The target is a protein adenylyltransferase.

Target sequence: MLIDELLNKKEDIYKIVEKNKGSQVKVFGSTVTGNATDQSDIDILVKFRDDATLFDLVEIKLELESLLNKRVDVVSENGLKDNEIGNSIKRSAVLI

Starting minibinder sequence: SKEKKLLEKRIDELFEELYDLAEEMIPVAIKKSGSEKNVEAIIEDVKHHVNKYAQGEPTIKDYLDMIEIAEDFLKQIKENIANQ

This is the structural model for those sequences.
Amino acid sequence: MLIDELLNKKEDIYKIVEKNKGSQVKVFGSTVTGNATDQSDIDILVKFRDDATLFDLVEIKLELESLLNKRVDVVSENGLKDNEIGNSIKRSAVLI
Amino acid sequence: SKEKKLLEKRIDELFEELYDLAEEMIPVAIKKSGSEKNVEAIIEDVKHHVNKYAQGEPTIKDYLDMIEIAEDFLKQIKENIANQ
Repeated sequence: MLIDELLNKKEDIYKIVEKNKGSQVKVFGSTVTGNATDQSDIDILVKFRDDATLFDLVEIKLELESLLNKRVDVVSENGLKDNEIGNSIKRSAVLI
Repeated sequence: SKEKKLLEKRIDELFEELYDLAEEMIPVAIKKSGSEKNVEAIIEDVKHHVNKYAQGEPTIKDYLDMIEIAEDFLKQIKENIANQ
């Protein structure tokens, strides 16, 4: 999915995320690097409220998959580790 | 290495514990979304997030990070179940 296609659904994406205790939707991975194919997952980074749980994250994932008709990987910004992978995600993610 | 195999065994045990919690997660999932379908999705999502650190040739630090992440997820799930 191209980043422009994702941006056309920005309002619906934020409704889903905010309903489930999330904010500040960022995109990373192949969608941002321009290497995305029709088979690529959409990688989303979300900042969650302190009282959010895994149930909130998974609800976002499932609703976004239905909205976008593609696999969605939701990652919590709050839960990123200070390691090579977590730091790469933080640096590359683009706010939508 | 023998250290890596021990850490892999620990990760397997944590995943077994995750599966053992599935039935206890059902009431929480129903309260959140009206359906138990999220239980399987949660289990697979936890495994997915942990296994991101297993790509390529994982180091000892990678395995320790995987264990820490898995333990944190299990703690969160147990707390959600207990607060039901």

Every structure described here, and every gain, loss or lack of effect, is computed rather than measured.

What happens with His48Lys, which puts a flexible, positive side chain where the binder's second helix hydrogen-bonds to target Asp73?

Prediction: The variant is less likely to bind, by the model, and the starting sequence remains the working design. No reliable bound arrangement emerges. Lysine might seem a natural partner for aspartate, but the shorter, stiffer histidine may fit this spot better.

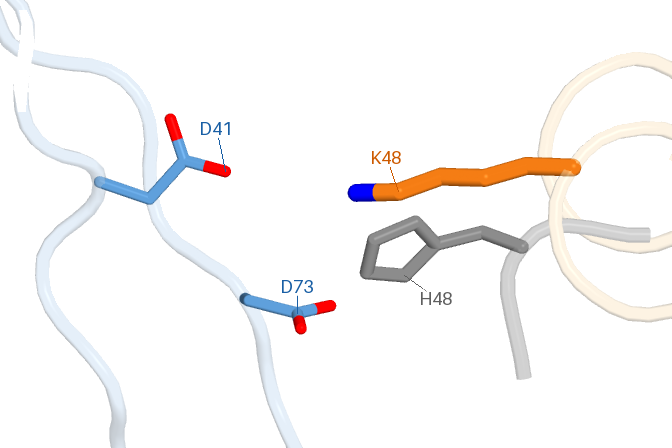
His48Lys near target Asp41 and Asp73, with the old side chain gray, the new one orange and target residues blue. Only one of the repeated predictions is pictured each time, with dashes for its possible hydrogen bonds; a bond that most other predictions lack is treated as absent in the text.

Binder Lys52, a turn further along, forms a salt bridge with target Asp73. What does Lys52Ile do?

Prediction: It is predicted to stabilize the complex and joins the working design. Ile52 gives up the salt bridge to rest against target Val75. Binder His49 and Tyr53 gain hydrogen bonds to the backbone of target Ser76 and Lys81, respectively, while the first helix loses some contact with target Phe55 and Asn20. A nonpolar side chain probably seats the second helix better against this target strand.

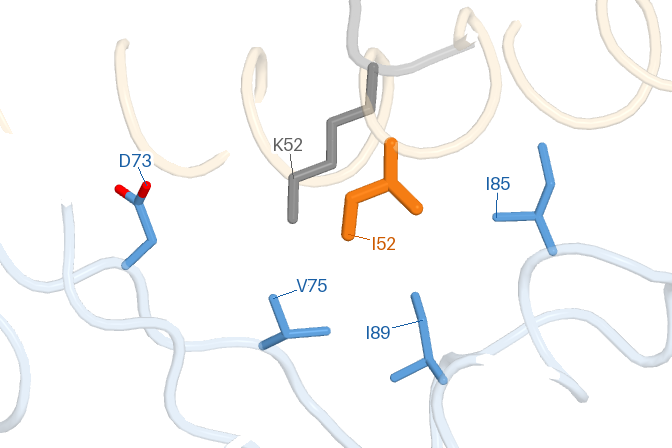
Lys52Ile with target Asp73, Val75, Ile85 and Ile89.

How does Glu44Asp fare, shortening a second-helix side chain that pairs with target Arg71?

Prediction: The variant is about as likely to bind, by the model, so Glu44 stays. Aspartate keeps the salt bridge, and binder Asp45 gains contact with target Leu54. Either acid seems able to reach the flexible arginine.

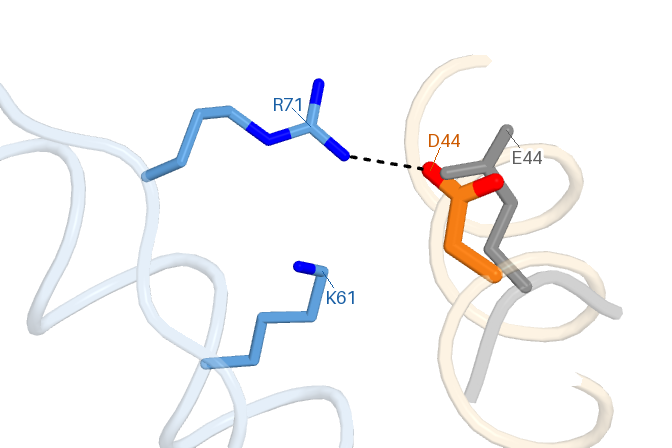
Glu44Asp beside target Lys61 and Arg71.

Ala29, in the binder's first helix, only grazes target Phe55. What follows from Ala29Ser?

Prediction: A large destabilization of the complex is predicted, and alanine is retained. The model cannot place the variant with confidence. So faint a contact does not explain the result; serine may weaken the helix or its fit within the binder's own fold.

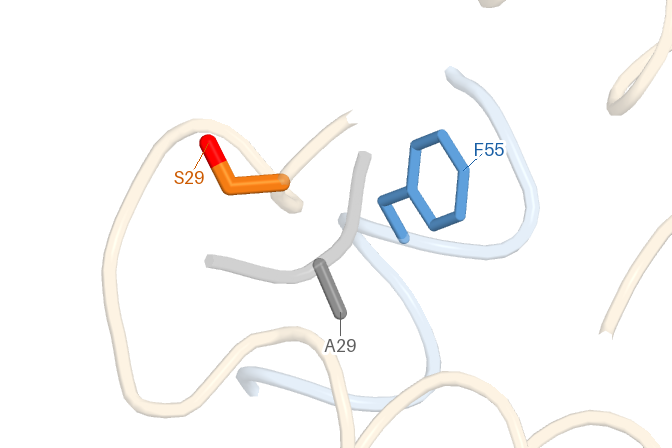
Ala29Ser next to target Phe55.

What about Ile77Ser, where the binder's third helix leans on target Leu54?

Prediction: By the model, this variant is far less likely to bind, and it is set aside. Ser77 hardly reaches the leucine. A small polar group probably leaves a gap where isoleucine supplies hydrophobic bulk.

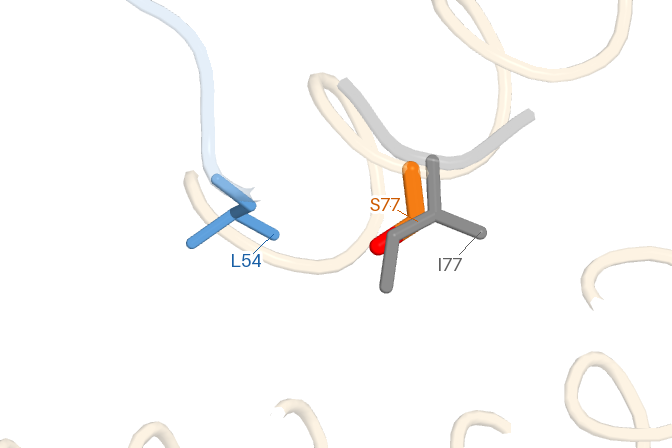
Ile77Ser with target Leu54.

Tyr53, in the binder's second helix, hydrogen-bonds to the backbone of target Lys81 and lies against that residue, Asn83 and Ile85. What is the effect of Tyr53Glu?

Prediction: The change is predicted to destabilize the complex greatly, so tyrosine stays. The variant has no dependable position on the target. Glutamate likely fails to replace the ring's broad surface, and its charge would be costly to bury.

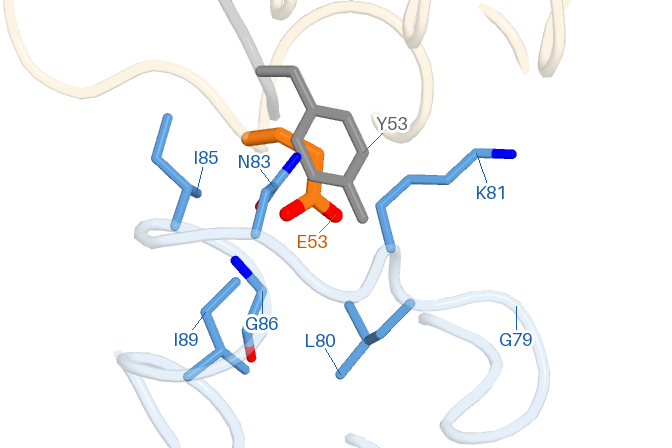
Tyr53Glu, laid onto the working design's pose, near target Lys81, Asn83 and Ile85.

Binder Asn38, early in the second helix, touches target Val58. How does the longer, charged side chain of Asn38Arg perform?

Prediction: The variant is more likely to bind, by the model, and becomes the working design. Arg38 forms a salt bridge with target Glu59 and lies along target Leu62. Binder Asp45 gains contact with target Leu54, while binder Val28 and Lys32 lose theirs with target Phe55. Arginine plausibly suits this mixed surface, offering a charged tip to the acid and a hydrocarbon stem to the leucine.

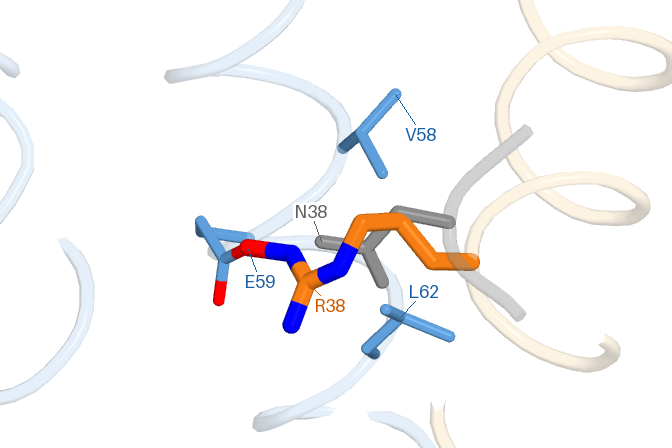
Asn38Arg facing target Val58, Glu59 and Leu62.

Phe73, in the binder's third helix, sits against target Leu54. What comes of adding a hydroxyl with Phe73Tyr?

Prediction: In this working design, the change is predicted to destabilize the complex strongly and is dropped. Tyr73 still meets the leucine, binder Arg38 gains contact with target Val58, and binder Asp45 loses contact with target Leu54. These shifts do not clearly explain the penalty, though the hydroxyl may sit poorly among its present neighbors.

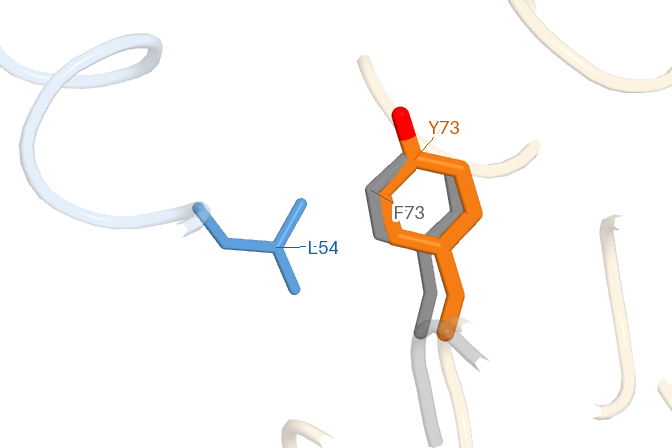
Phe73Tyr beside target Leu54.

On the same helix, binder Gln76 hydrogen-bonds to the backbone of target Leu54. Where does Gln76Ile lead?

Prediction: Binding becomes much less likely, by the model, and glutamine is kept. Ile76 makes no lasting target contact. Although the binder gains contacts with target Phe55 and Val58, its Ala41 parts from target Leu62, and its Asp45 and Val46 from target Leu54. The hydrogen bond, which an isoleucine side chain cannot make, may align the surrounding packing.

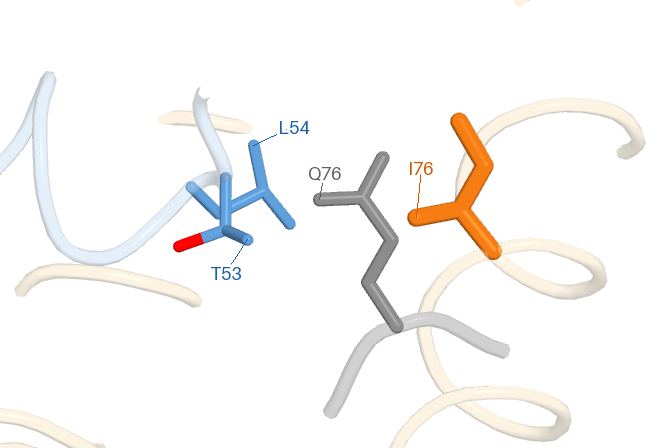
Gln76Ile with target Thr53 and Leu54.

What if Tyr53Ile puts a branched hydrocarbon in place of the binder ring that meets target Lys81, Asn83 and Ile85?

Prediction: The complex is predicted to be far less stable, and the working design stands. How the variant would sit is uncertain. Hydrophobicity alone appears insufficient, since isoleucine lacks tyrosine's reach, flat face and hydroxyl.

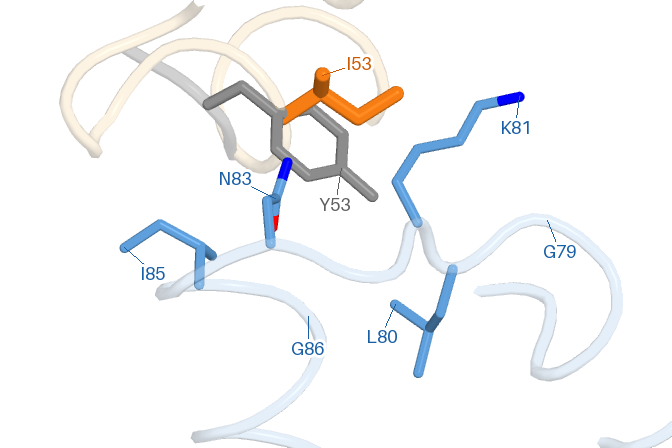
Tyr53Ile among target Leu80, Lys81, Asn83 and Ile85.

Asn51, in the binder's second helix, has no consistent contact with the target. What does the bulk of Asn51Trp do there?

Prediction: The predicted stability of the complex is essentially unchanged, so Asn51 stays. Tryptophan finds no steady partner either, although binder Ala41 gains contact with target Val58, and binder Ile42 with target Leu54. The position probably faces away from the interface.

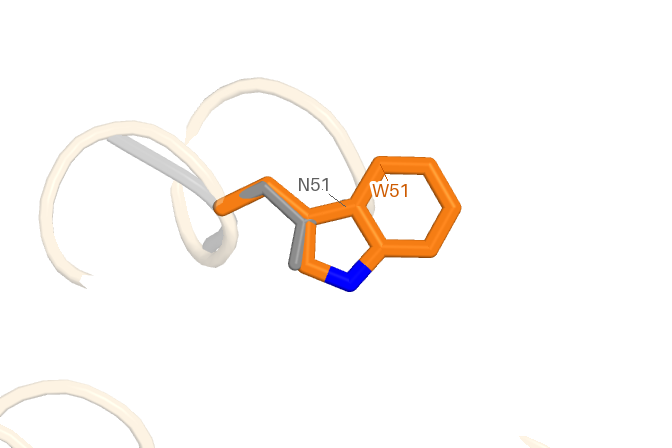
Asn51Trp, with no target residue close enough to be drawn.

How does Tyr53Gln fare, offering a neutral amide where the binder's tyrosine hydrogen-bonds to the backbone of target Lys81?

Prediction: The model makes this variant far less likely to bind, and it is not kept. Gln53 only brushes target Lys81, Asn83 and Ile85, and binder Ile52 loses contact with target Val75. The ability to hydrogen-bond seems inadequate without the ring's size and shape.

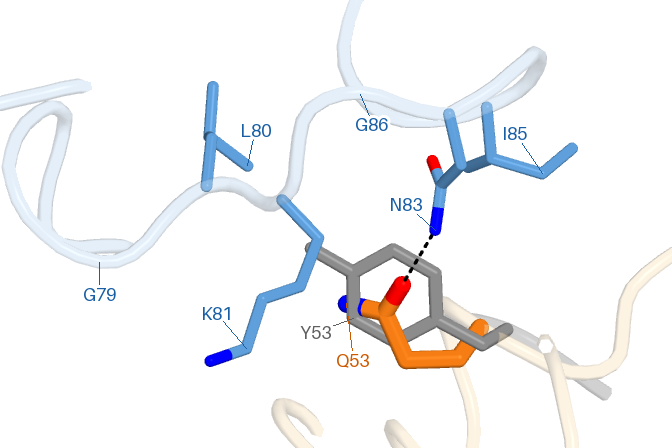
Tyr53Gln near target Gly79, Lys81, Asn83 and Ile85.

And Tyr53Met, which gives the binder a long, flexible, nonpolar side chain at its contact with target Lys81, Asn83 and Ile85?

Prediction: It too is predicted to destabilize the complex severely, leaving tyrosine in place. No trustworthy bound structure results. With charged, polar, branched and flexible replacements all disfavored, the site likely needs a rigid ring, a well-placed hydroxyl or both; these variants do not separate the two.

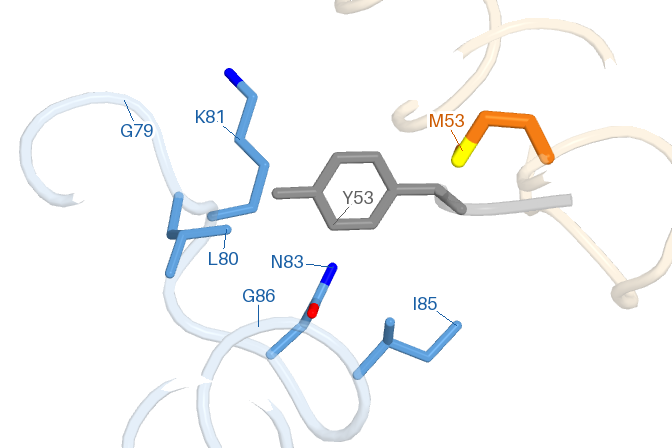
Tyr53Met, laid onto the working design's pose, with target Lys81, Asn83 and Ile85.

Ile42, in the binder's second helix, nestles against target Phe55 and Val58. What is expected of Ile42Lys?

Prediction: The variant is much less likely to bind, by the model, and isoleucine remains. Its placement on the target is unresolved. Lysine would presumably push a charge into a hydrophobic patch, shedding water with little in return.

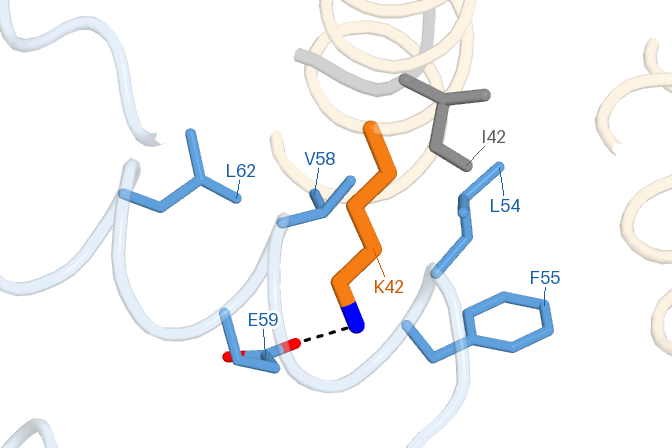
Ile42Lys facing target Leu54, Phe55, Val58, Glu59 and Leu62.

Binder His49, also in the second helix, touches target Val75 and hydrogen-bonds to the backbone of target Ser76. What happens with the larger ring of His49Trp?

Prediction: A sharp destabilization of the complex is predicted, so histidine is retained. The model settles on no convincing arrangement. Tryptophan may be too large to keep that hydrogen bond so close to the target strand.

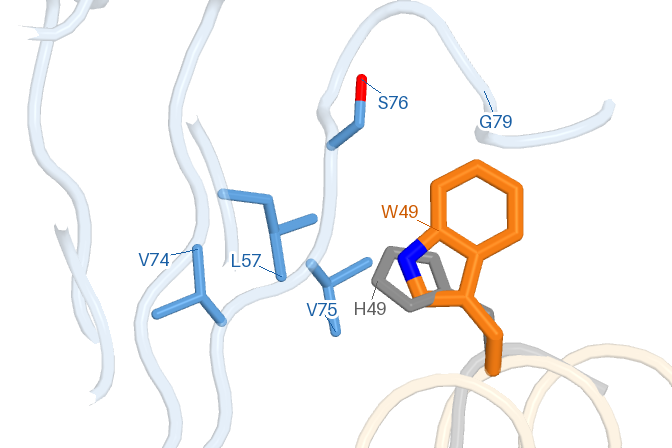
His49Trp with target Leu57, Val74, Val75 and Ser76.

Asp45, midway along the binder's second helix, lies against target Leu54 and Leu57. What does Asp45Thr do?

Prediction: It is predicted to stabilize the complex greatly and enters the working design. Thr45 touches the same leucines, so the gain probably comes from chemistry. Threonine removes a negative charge from a nonpolar surface and supplies a methyl group at similar size.

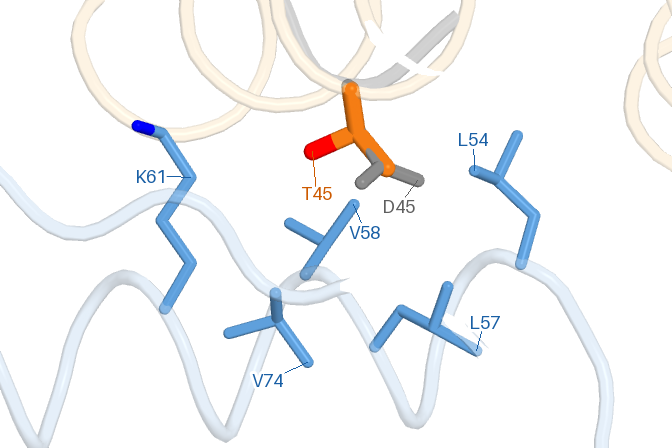
Asp45Thr among target Leu54, Leu57, Val58, Lys61 and Val74.

With Thr45 now in the binder, and its Phe73 still against target Leu54, how does Phe73Tyr fare?

Prediction: This time the variant is about as likely to bind as the working design, by the model, and Phe73 stays. Tyr73 keeps the leucine contact. Only Asp45Thr distinguishes this background from the earlier one, so the hydroxyl's cost appears to depend on binder position 45. Perhaps the region around target Leu54 accommodates it more easily once the charge is gone.

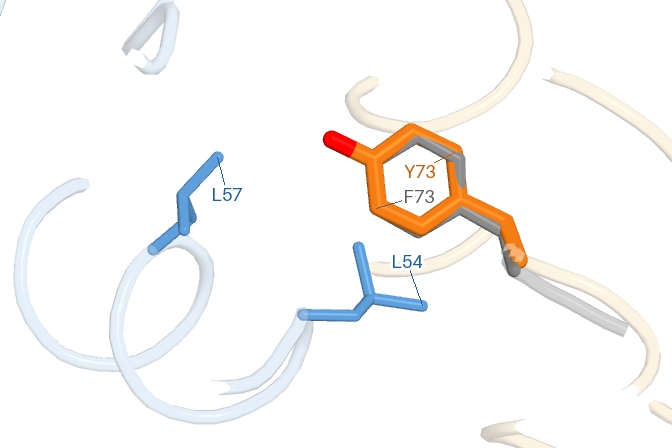
Phe73Tyr near target Leu54 and Leu57.

The best design overall carries Asn38Arg/Asp45Thr/Lys52Ile and is far more likely to bind than the start, by the model, with a confidently predicted interface.

Final sequence: SKEKKLLEKRIDELFEELYDLAEEMIPVAIKKSGSEKRVEAIIETVKHHVNIYAQGEPTIKDYLDMIEIAEDFLKQIKENIANQ

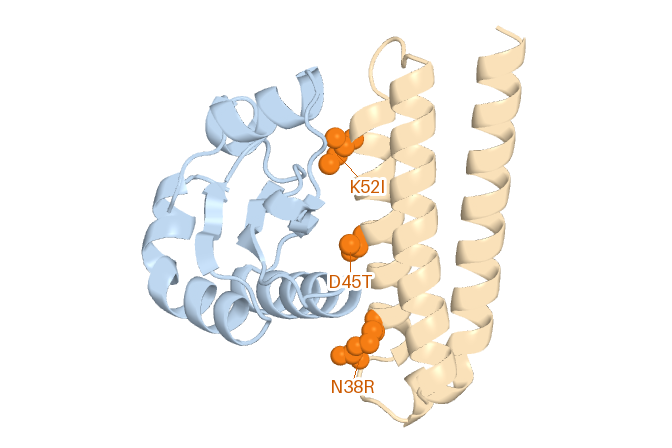
The whole final complex, with the target pale blue, the binder pale orange and the side chains that differ from the start as orange spheres.

What, then, does this target want from a binder? The predictions favor uncharged, largely hydrophobic cover for target Leu54, Phe55, Leu57 and Val58, supplied by binder Ile42, Thr45, Val46, Phe73 and Ile77. At binder position 52, they prefer isoleucine against target Val75 to a lysine salt bridge. They also favor side chains that hydrogen-bond to the target's backbone: binder His49 to Ser76, Gln76 to Leu54, and Tyr53 to Lys81, with the tyrosine also covering target Asn83 and Ile85. Charge fits where binder Arg38 meets target Glu59, and where either acid at binder position 44 meets target Arg71.

Within the binder, the predictions argue against charge at positions 42 and 45, lysine at 48, tryptophan at 49, nonaromatic residues at 53, isoleucine at 76, and serine at 29 or 77. Added bulk at position 51 brings no predicted benefit, and tyrosine at 73 is at best neutral.